Q: What is the target here, and what does the binder start from?

A: The target is a discoidin domain-containing protein from Pseudomonadota, possibly one domain of a longer chain. The binder is a nanobody, a single antibody domain that binds largely through three loops, CDR1 to CDR3. Residues are numbered sequentially along each chain, not by an antibody scheme.

Q: These are the two sequences I have.
Target: MIIDGDLMFSDKQDVSATGYSSNTVEIHPNLSPAGLDMAVQIVVRSASSEAATLTVELETSSDNTAWAKVAGVAKPSGEAVFSLSLNNVAGLRKYLRLRYVVSGAFNIMSMLVAGSGFSSAARVGNLPARGQE
Starting nanobody: QVQLVESGGGSVQAGGSLRLSCAASGSTFRITFMGWYRQAPGKQRELVAAIFSPGITVYADFVKGRFTISRDNAKNTVYLQMNSLKPEDTAVYYCKASAPGSSGSTETIDYWGQGTQVTVSS

A model of the two together, with the target as the first chain:
């Protein structure tokens, strides 16, 4: 199997209660090319009702055991695809995961992405270090 | 700014094929997502297929196996190859592109095309 899912937090994950993405994503220490934007992309493939709500929180950890929230985004009403920008998120550490805060149930696909017009060179597996050198 | 120009819509008989194109122009280097949505009369707009910047694709369950999304990396253009079309595929098809916000972690900047009509007759 091709490992296109190495940047995936969730691959068609059923989320019926508040909880975490099934995968963690490791960001490697490396210099990010200047001008590349990083984001968590979220696709809601299904929801239990129009009244269901989802908030996606980004957590980070140095050791994959102690986690801290660093950002979050609420799913916009009527929108199945949305993102959480990492451009001004301070304090990112080696490990990332998502916390899904839900009312109702969802099937979710989510991944770490880099912008740059969909060229393969824009797919960067590293995020810039921010004040943590 | 990003502009999206859709093409390739039209009328076909059931079982036929169409290929939709969505060309993105302007400040496209920030785009992390492109996809196709459709809206039939009286229905909510629904995701059909999407492609993310690493090349990962997503399909709605109702189109799996009949439609293929692809991207030309050099042209910032996304295609939707639609095969084995059915009358229930009749809708306006919209291209969407998204970029992360530049001012904070919660903003998304979305761009929409004007839509292209697909009509499938029995």
């Amino acid at each position: 199997m091709i490992i296109d899912g190495d940047l995936m937090f969730s691959d068609k994950q059923d989320v019926s209660a508040t909880g975490y993405s099934s995968n963690t994503v490791e960001i490697h220490p490396n210099l990010s090319p200047a001008g590349l934007d990083m984001a968590v992309q979220i696709v809601v493939r299904s929801a239990s009702s129009e009244a269901a709500t989802l908030t996606v929180e980004l957590e980070t950890s140095s050791d994959n055991t102690a986690w801290a929230k660093v950002a979050g985004v609420a799913k916009p009403s009527g929108e199945a695809v949305f993102s959480l920008s990492l451009n001004n998120v301070a304090g990112l550490r080696k490990y990332l995961r998502l916390r899904y805060v839900v009312s109702g149930a969802f099937n979710i696909m989510s991944m770490l992405v880099a912008g740059s017009g969909f060229s393969s060179a824009a797919r960067v597996g590293n995020l810039p270090a921010r004040g943590q050198e | 700014q990003v502009q999206l120009v859709e093409s390739g819509g039209g009328s076909v008989q059931a079982g036929g094929s169409l290929r939709l194109s969505c060309a993105a122009s302007g400040s496209t280097f920030r785009i992390t997502f492109m996809g196709w949505y459709r809206q039939a009369p009286g229905k909510q707009r629904e995701l059909v297929a999407a492609i993310f910047s690493p090349g990962i694709t997503v399909y709605a369950d109702f189109v799996k196996g009949r439609f293929t999304i692809s991207r030309d990396n050099a042209k910032n253009t996304v295609y939707l190859q639609m095969n084995s079309l059915k009358p229930e595929d009749t809708a306006v098809y919209y291209c969407k592109a998204s970029a992360p916000g530049s001012s904070g972690s919660t903003e998304t900047i979305d761009y929409w095309g004007q839509g292209t009509q697909v009509t499938v007759s029995s």
Where do they meet?

A: On the target, the site combines strand residues such as Gln41, Val43, Val81, Met111 and Val113 with loop residues including Asp37, Asn87, Asn88 and the stretch from Gly115 to Ser120. It has a greasy middle, an exposed Phe118, and acidic spots at Asp37 and Glu79. The structures and the effects on binding are all computed predictions; no experiment has tested them. "The parent" means the best design so far, which at first is the starting nanobody.

Q: My supervisor wants this checked: is the S105K mutant a better binder than the parent?

A: No, the two are predicted to be on par, so the parent stays. Ser105, in CDR3, sits only loosely near the target's Leu84 and Ser85, and Lys105 stays near Ser85 alone. With so little contact at stake, a long charged side chain probably has little to gain or lose.

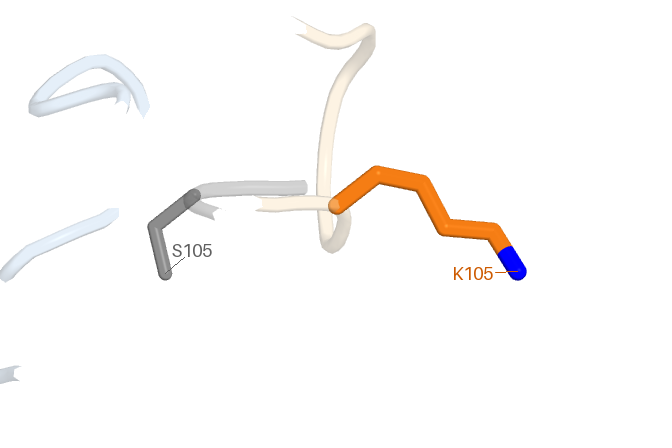
S105K, with the old side chain in gray, the new one in orange and the old binder laid onto the new pose; no target residue is close enough to be drawn in blue. These views use one predicted model apiece and draw its polar contacts as dashes; the description keeps to bonds found in a majority of the models.

Q: What happens to binding if we go with R30G?

A: Nothing much; it is predicted to be roughly unchanged, and the swap is not kept. Arg30, in CDR1, forms a salt bridge with the target's Asp37. Gly30 has no side chain to do that, but its backbone hydrogen-bonds with the backbone of Gly115, while the neighbouring binder residue Phe29 loses its backbone bond with Ser116. The new backbone bond may partly make up for the lost charge pair.

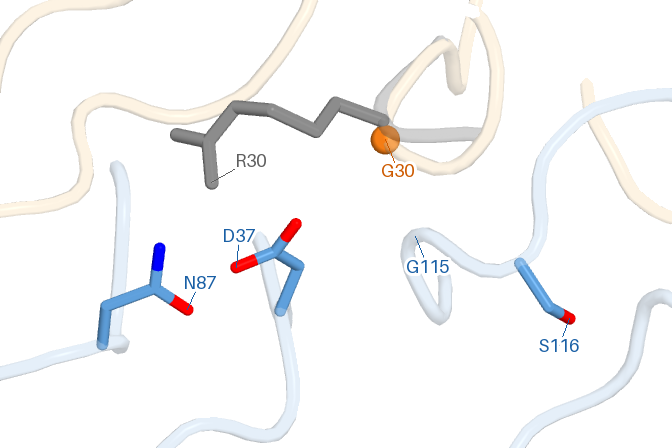
R30G, with the target's Asp37, Asn87, Gly115 and Ser116.

Q: Would F29Y hurt how this binder sticks to the target?

A: No, likely no real effect, so the parent carries on. Phe29, in CDR1, meets the target through its backbone, which bonds with the backbones of Ser116 and Gly117. Tyr29 keeps the Ser116 bond and loses the other. A side-chain swap probably matters little where the backbone does the work.

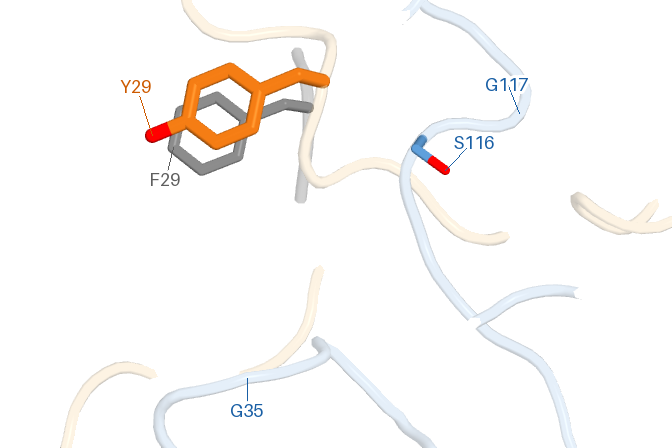
F29Y, with the target's Gly35, Ser116 and Gly117.

Q: What happens to binding when the nanobody carries F52D?

A: Binding probably deteriorates, and the swap is dropped. Phe52, in CDR2, packs against Gln41, Val43 and Met111 in the greasy middle of the site. Asp52 has no confidently predicted position there. A small, charged side chain is likely a poor replacement for a large aromatic one among such neighbours.

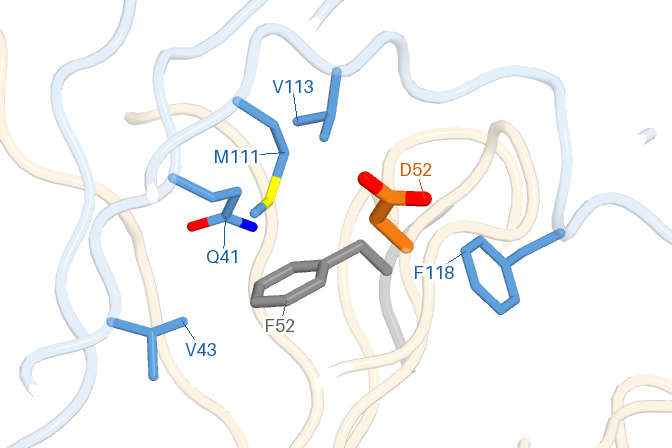
F52D, with the target's Gln41, Val43, Met111, Val113 and Phe118.

Q: Categorise S105R: affinity-enhancing, affinity-reducing or affinity-neutral?

A: Affinity-neutral, by prediction, so the parent is unchanged. Ser105 touches Leu84 and Ser85 only lightly, and Arg105 settles on nothing in particular. The binder's Asp110 also no longer sits close to the target's Glu79, a pairing of like charges, yet that brings no visible benefit. As with lysine, the added positive charge seems to find no partner.

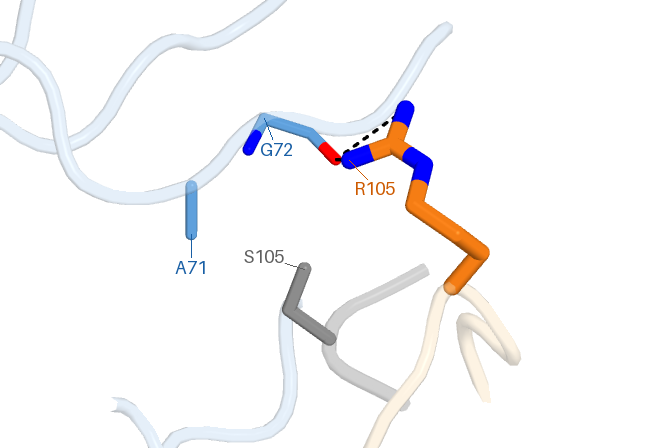
S105R, with the old binder laid onto the new pose and the target's Ala71 and Gly72.

Q: How would you describe the impact of T106S on binding?

A: Negligible, most likely, and the parent stays. Thr106, in CDR3, lies lightly against the target's Gly72, Val73 and Leu84. Ser106 makes similarly light contact with Gly72, Ser83, Leu84 and Ser85. The two side chains are both small and carry a hydroxyl, which probably explains the small difference.

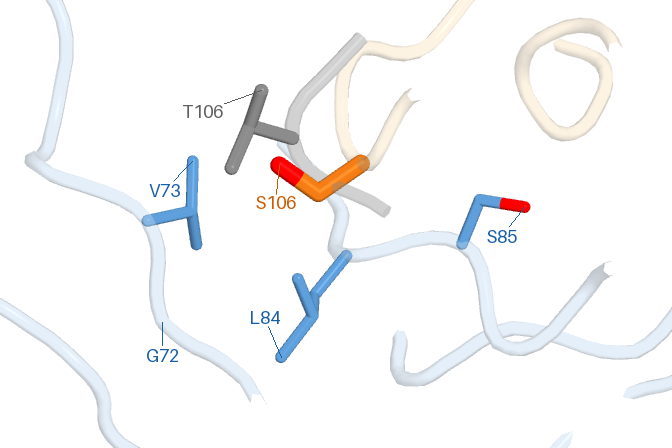
T106S, with the target's Gly72, Val73, Leu84 and Ser85.

Q: Back to position 52. Is the F52Y mutant a better binder than the parent?

A: No, it is predicted to be a poorer one, and it is set aside. Tyrosine keeps the aromatic ring and adds a hydroxyl, yet Tyr52 has no confident position where Phe52 packed on Gln41, Val43 and Met111. The added polar group may be unwelcome beside Val43 and Met111.

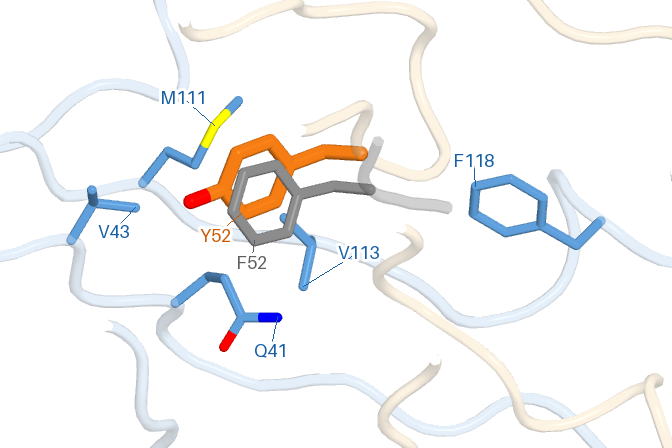
F52Y, with the target's Gln41, Val43, Met111, Val113 and Phe118.

Q: And if we go with S105F, what happens?

A: Binding is expected to stay about the same, so the swap is not carried forward. Instead of sitting near Leu84 and Ser85, Phe105 only grazes the target's Gly72. A large aromatic side chain probably adds little when it finds no greasy surface to cover.

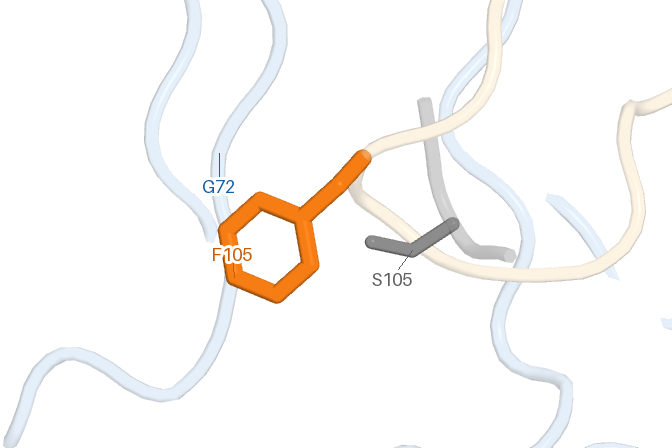
S105F, with the old binder laid onto the new pose and the target's Gly72.

Q: Would P54N hurt how the binder sticks?

A: No, it is predicted to help, and P54N joins the parent. Pro54, in CDR2, packs on the target's Val113, and Asn54 still does. The visible change is next door: the binder's Phe52 now also packs on Val81. That extra greasy contact may contribute to the gain.

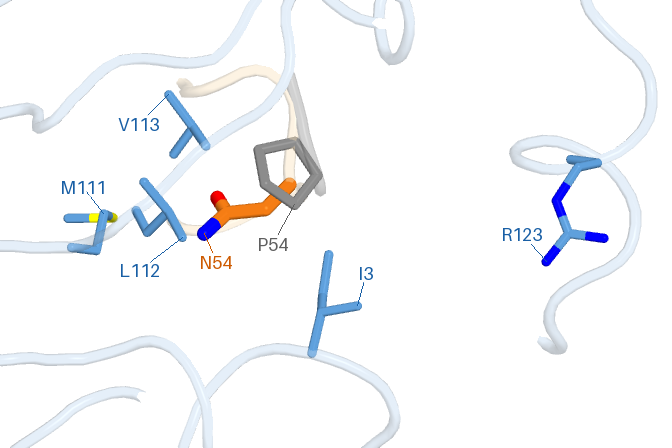
P54N, with the target's Ile3, Met111, Leu112, Val113 and Arg123.

Q: On that new parent, what happens to binding when the nanobody carries F33M?

A: Binding probably improves, and F33M is carried forward too. The contacts do not explain why. Phe33, in CDR1, packs on the target's Val81, whereas Met33 lies only loosely near Gln41, Val81 and Phe118. The salt bridge between the binder's Lys96 and the target's Glu79 also disappears from the model. Methionine is still a greasy side chain, so the character of the position is at least preserved.

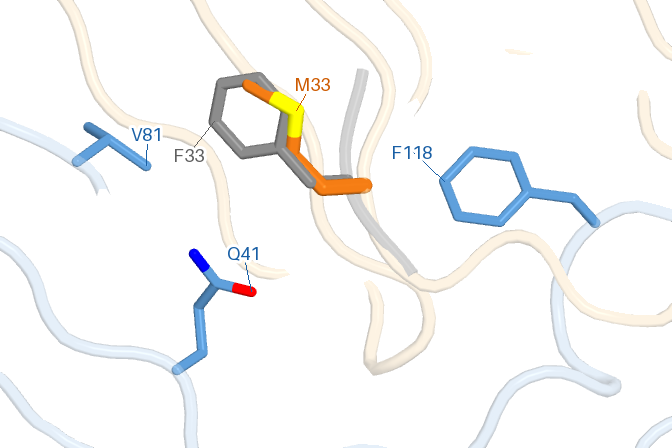
F33M, with the target's Gln41, Val81 and Phe118.

Q: Categorise F29S on this parent.

A: Affinity-neutral, by prediction; the parent keeps Phe29. The backbone bond at this position moves from the target's Ser116 to Gly117, and the Lys96 to Glu79 salt bridge reappears. Losing a whole aromatic ring at so little cost suggests again that the side chain is not what counts here.

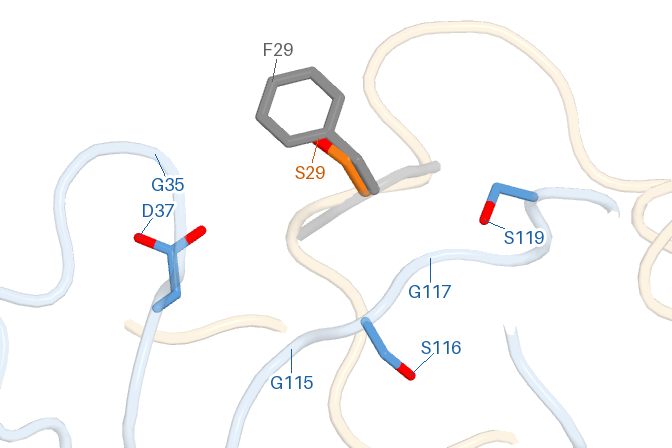
F29S, with the target's Gly35, Asp37, Gly115, Ser116, Gly117 and Ser119.

Q: How would you describe the impact of I31S?

A: Strongly negative, most likely; the mutant is rejected. Ile31, in CDR1, packs on the target's Phe118. Ser31 gives that up for a backbone bond with Ser116. The whole pose shifts, and the binder's Met34 and Arg71 lose their packing on Phe118 as well. A small polar side chain is probably a weak match for an exposed aromatic ring.

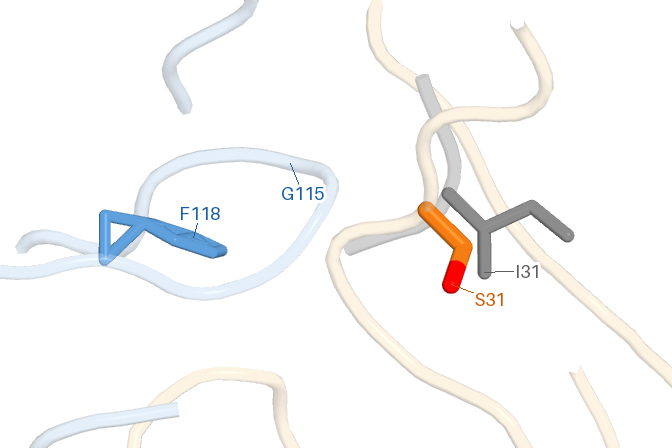
I31S, with the target's Gly115 and Phe118.

Q: Now three swaps at once: is T32N+P100F+G104S better than the parent?

A: No, it is predicted to be a far poorer binder, and none of the three is kept. In CDR1, Thr32 packs on the target's Val113, while Asn32 hydrogen-bonds to Gln41 instead. In CDR3, Pro100 packs on Asp37 and Ser85, while Phe100 spreads over Asp37, Met38, Ala39 and Gly115. The backbone of Gly104 bonds to Asn88, and Ser104 loses that bond. The binder's Gly101 also loses its backbone bond to Asn87. The new contacts apparently do not compensate for the lost ones, but which swap does the damage cannot be told.

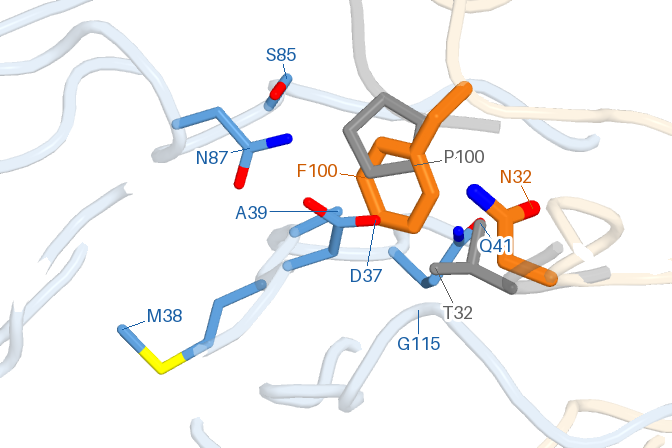
P100F and T32N, with the target's Asp37, Met38, Ala39, Gln41, Ser85, Asn87 and Gly115.

Q: What happens if we go with F29S+G101S+S102R?

A: Binding is predicted to improve, and all three swaps enter the parent. Ser29 keeps the backbone bond with the target's Ser116. In CDR3, the backbone of residue 101 bonds to Asn87 in the parent, and to both Ser85 and Asn87 once it is serine. Ser102 merely sits near Asn88, whereas Arg102 forms a salt bridge with Asp37 and packs on Asn87. That pairing of opposite charges is a plausible source of the gain. F29S alone is neutral on this same parent, so the benefit more likely involves the other two, which are not separated.

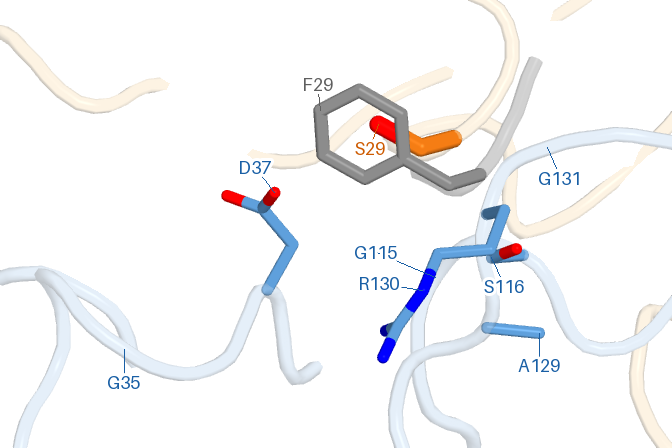
F29S, with the target's Gly35, Asp37, Gly115, Ser116, Ala129, Arg130 and Gly131.

Q: Would S53R+P100D+S103R hurt binding to the target?

A: Yes, it is predicted to hurt badly, so the parent stands. In CDR2, the Ser53 side chain hydrogen-bonds to the backbone of the target's Ala114, and the residue packs on Gly117. In CDR3, Pro100 packs on Asp37, Met38 and Ser85, and Ser103 lies near Asn88. None of the three replacements has a confident position. Asp100 would put a negative charge where the target already has Asp37, which may contribute, but the swaps cannot be judged separately.

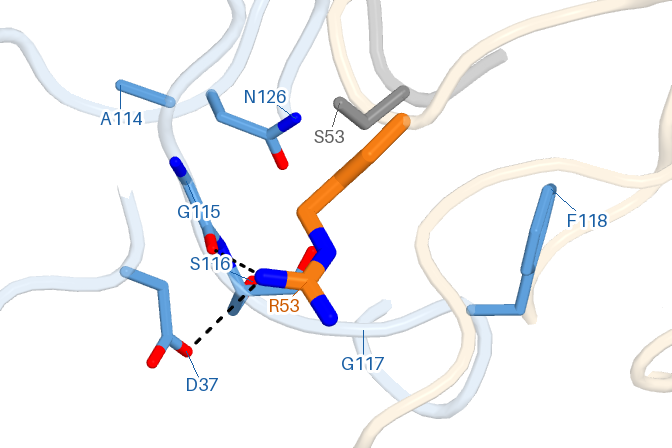
S53R, with the target's Asp37, Ala114, Gly115, Ser116, Gly117, Phe118 and Asn126.

Q: What happens to binding when the nanobody carries T28L+F52I+R102Y?

A: Binding probably deteriorates sharply, and the parent is left as it is. Leu28, in CDR1, gains packing on the target's Phe118, where Thr28 only brushes Ser116. Ile52 keeps Gln41 but loses the packing that Phe52 has on Val43, Val81 and Met111. Tyr102 bonds to Asn88 through its backbone, but the salt bridge from Arg102 to Asp37 is gone. Losing greasy contact and a charge pair together is a reasonable explanation, though the shares are unknown.

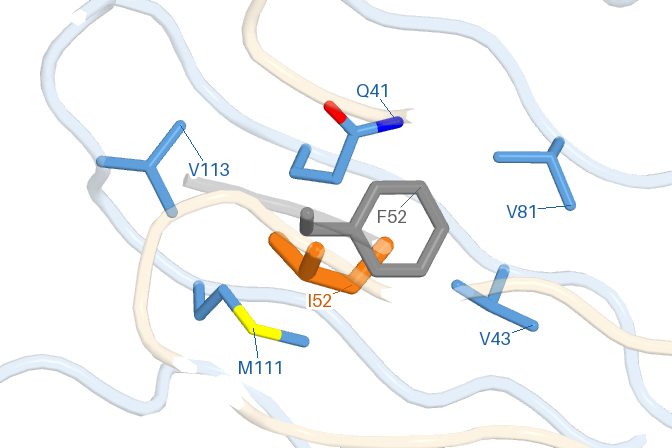
F52I, with the target's Gln41, Val43, Val81, Met111 and Val113.

Q: So which design is the best overall?

A: The one carrying P54N+F33M+F29S+G101S+S102R, which is predicted to bind far better than the starting nanobody.
Final nanobody: QVQLVESGGGSVQAGGSLRLSCAASGSTSRITMMGWYRQAPGKQRELVAAIFSNGITVYADFVKGRFTISRDNAKNTVYLQMNSLKPEDTAVYYCKASAPSRSGSTETIDYWGQGTQVTVSS

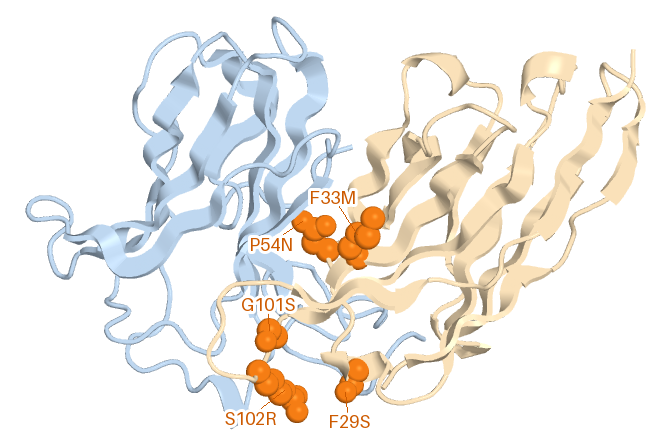
The whole final complex, with the target in pale blue, the binder in pale orange and the side chains that differ from the start as orange spheres.

Q: What does this target want from a binder, then?

A: The predictions favor a large, purely greasy aromatic at binder position 52, facing Gln41, Val43, Val81 and Met111. Aspartate and tyrosine each weaken it alone, and isoleucine appears only in a failing combination. They also favor a greasy side chain at 31 against the target's Phe118; avoid a small polar one there. Methionine at 33 and asparagine at 54 each help alone, for reasons the contacts only partly show or don't show at all.

Near Asp37, a positive charge at 102 looks useful, though it arrives alongside serine at 101. The charge at 30 seems dispensable, at least in the starting design. Position 29 works through its backbone and tolerates several side chains, while 105 accepts every swap tried and 106 accepts serine. Keeping Pro100 and Ser53 is the cautious choice: changes there appear only in combinations predicted to be far worse, so their own effects remain open.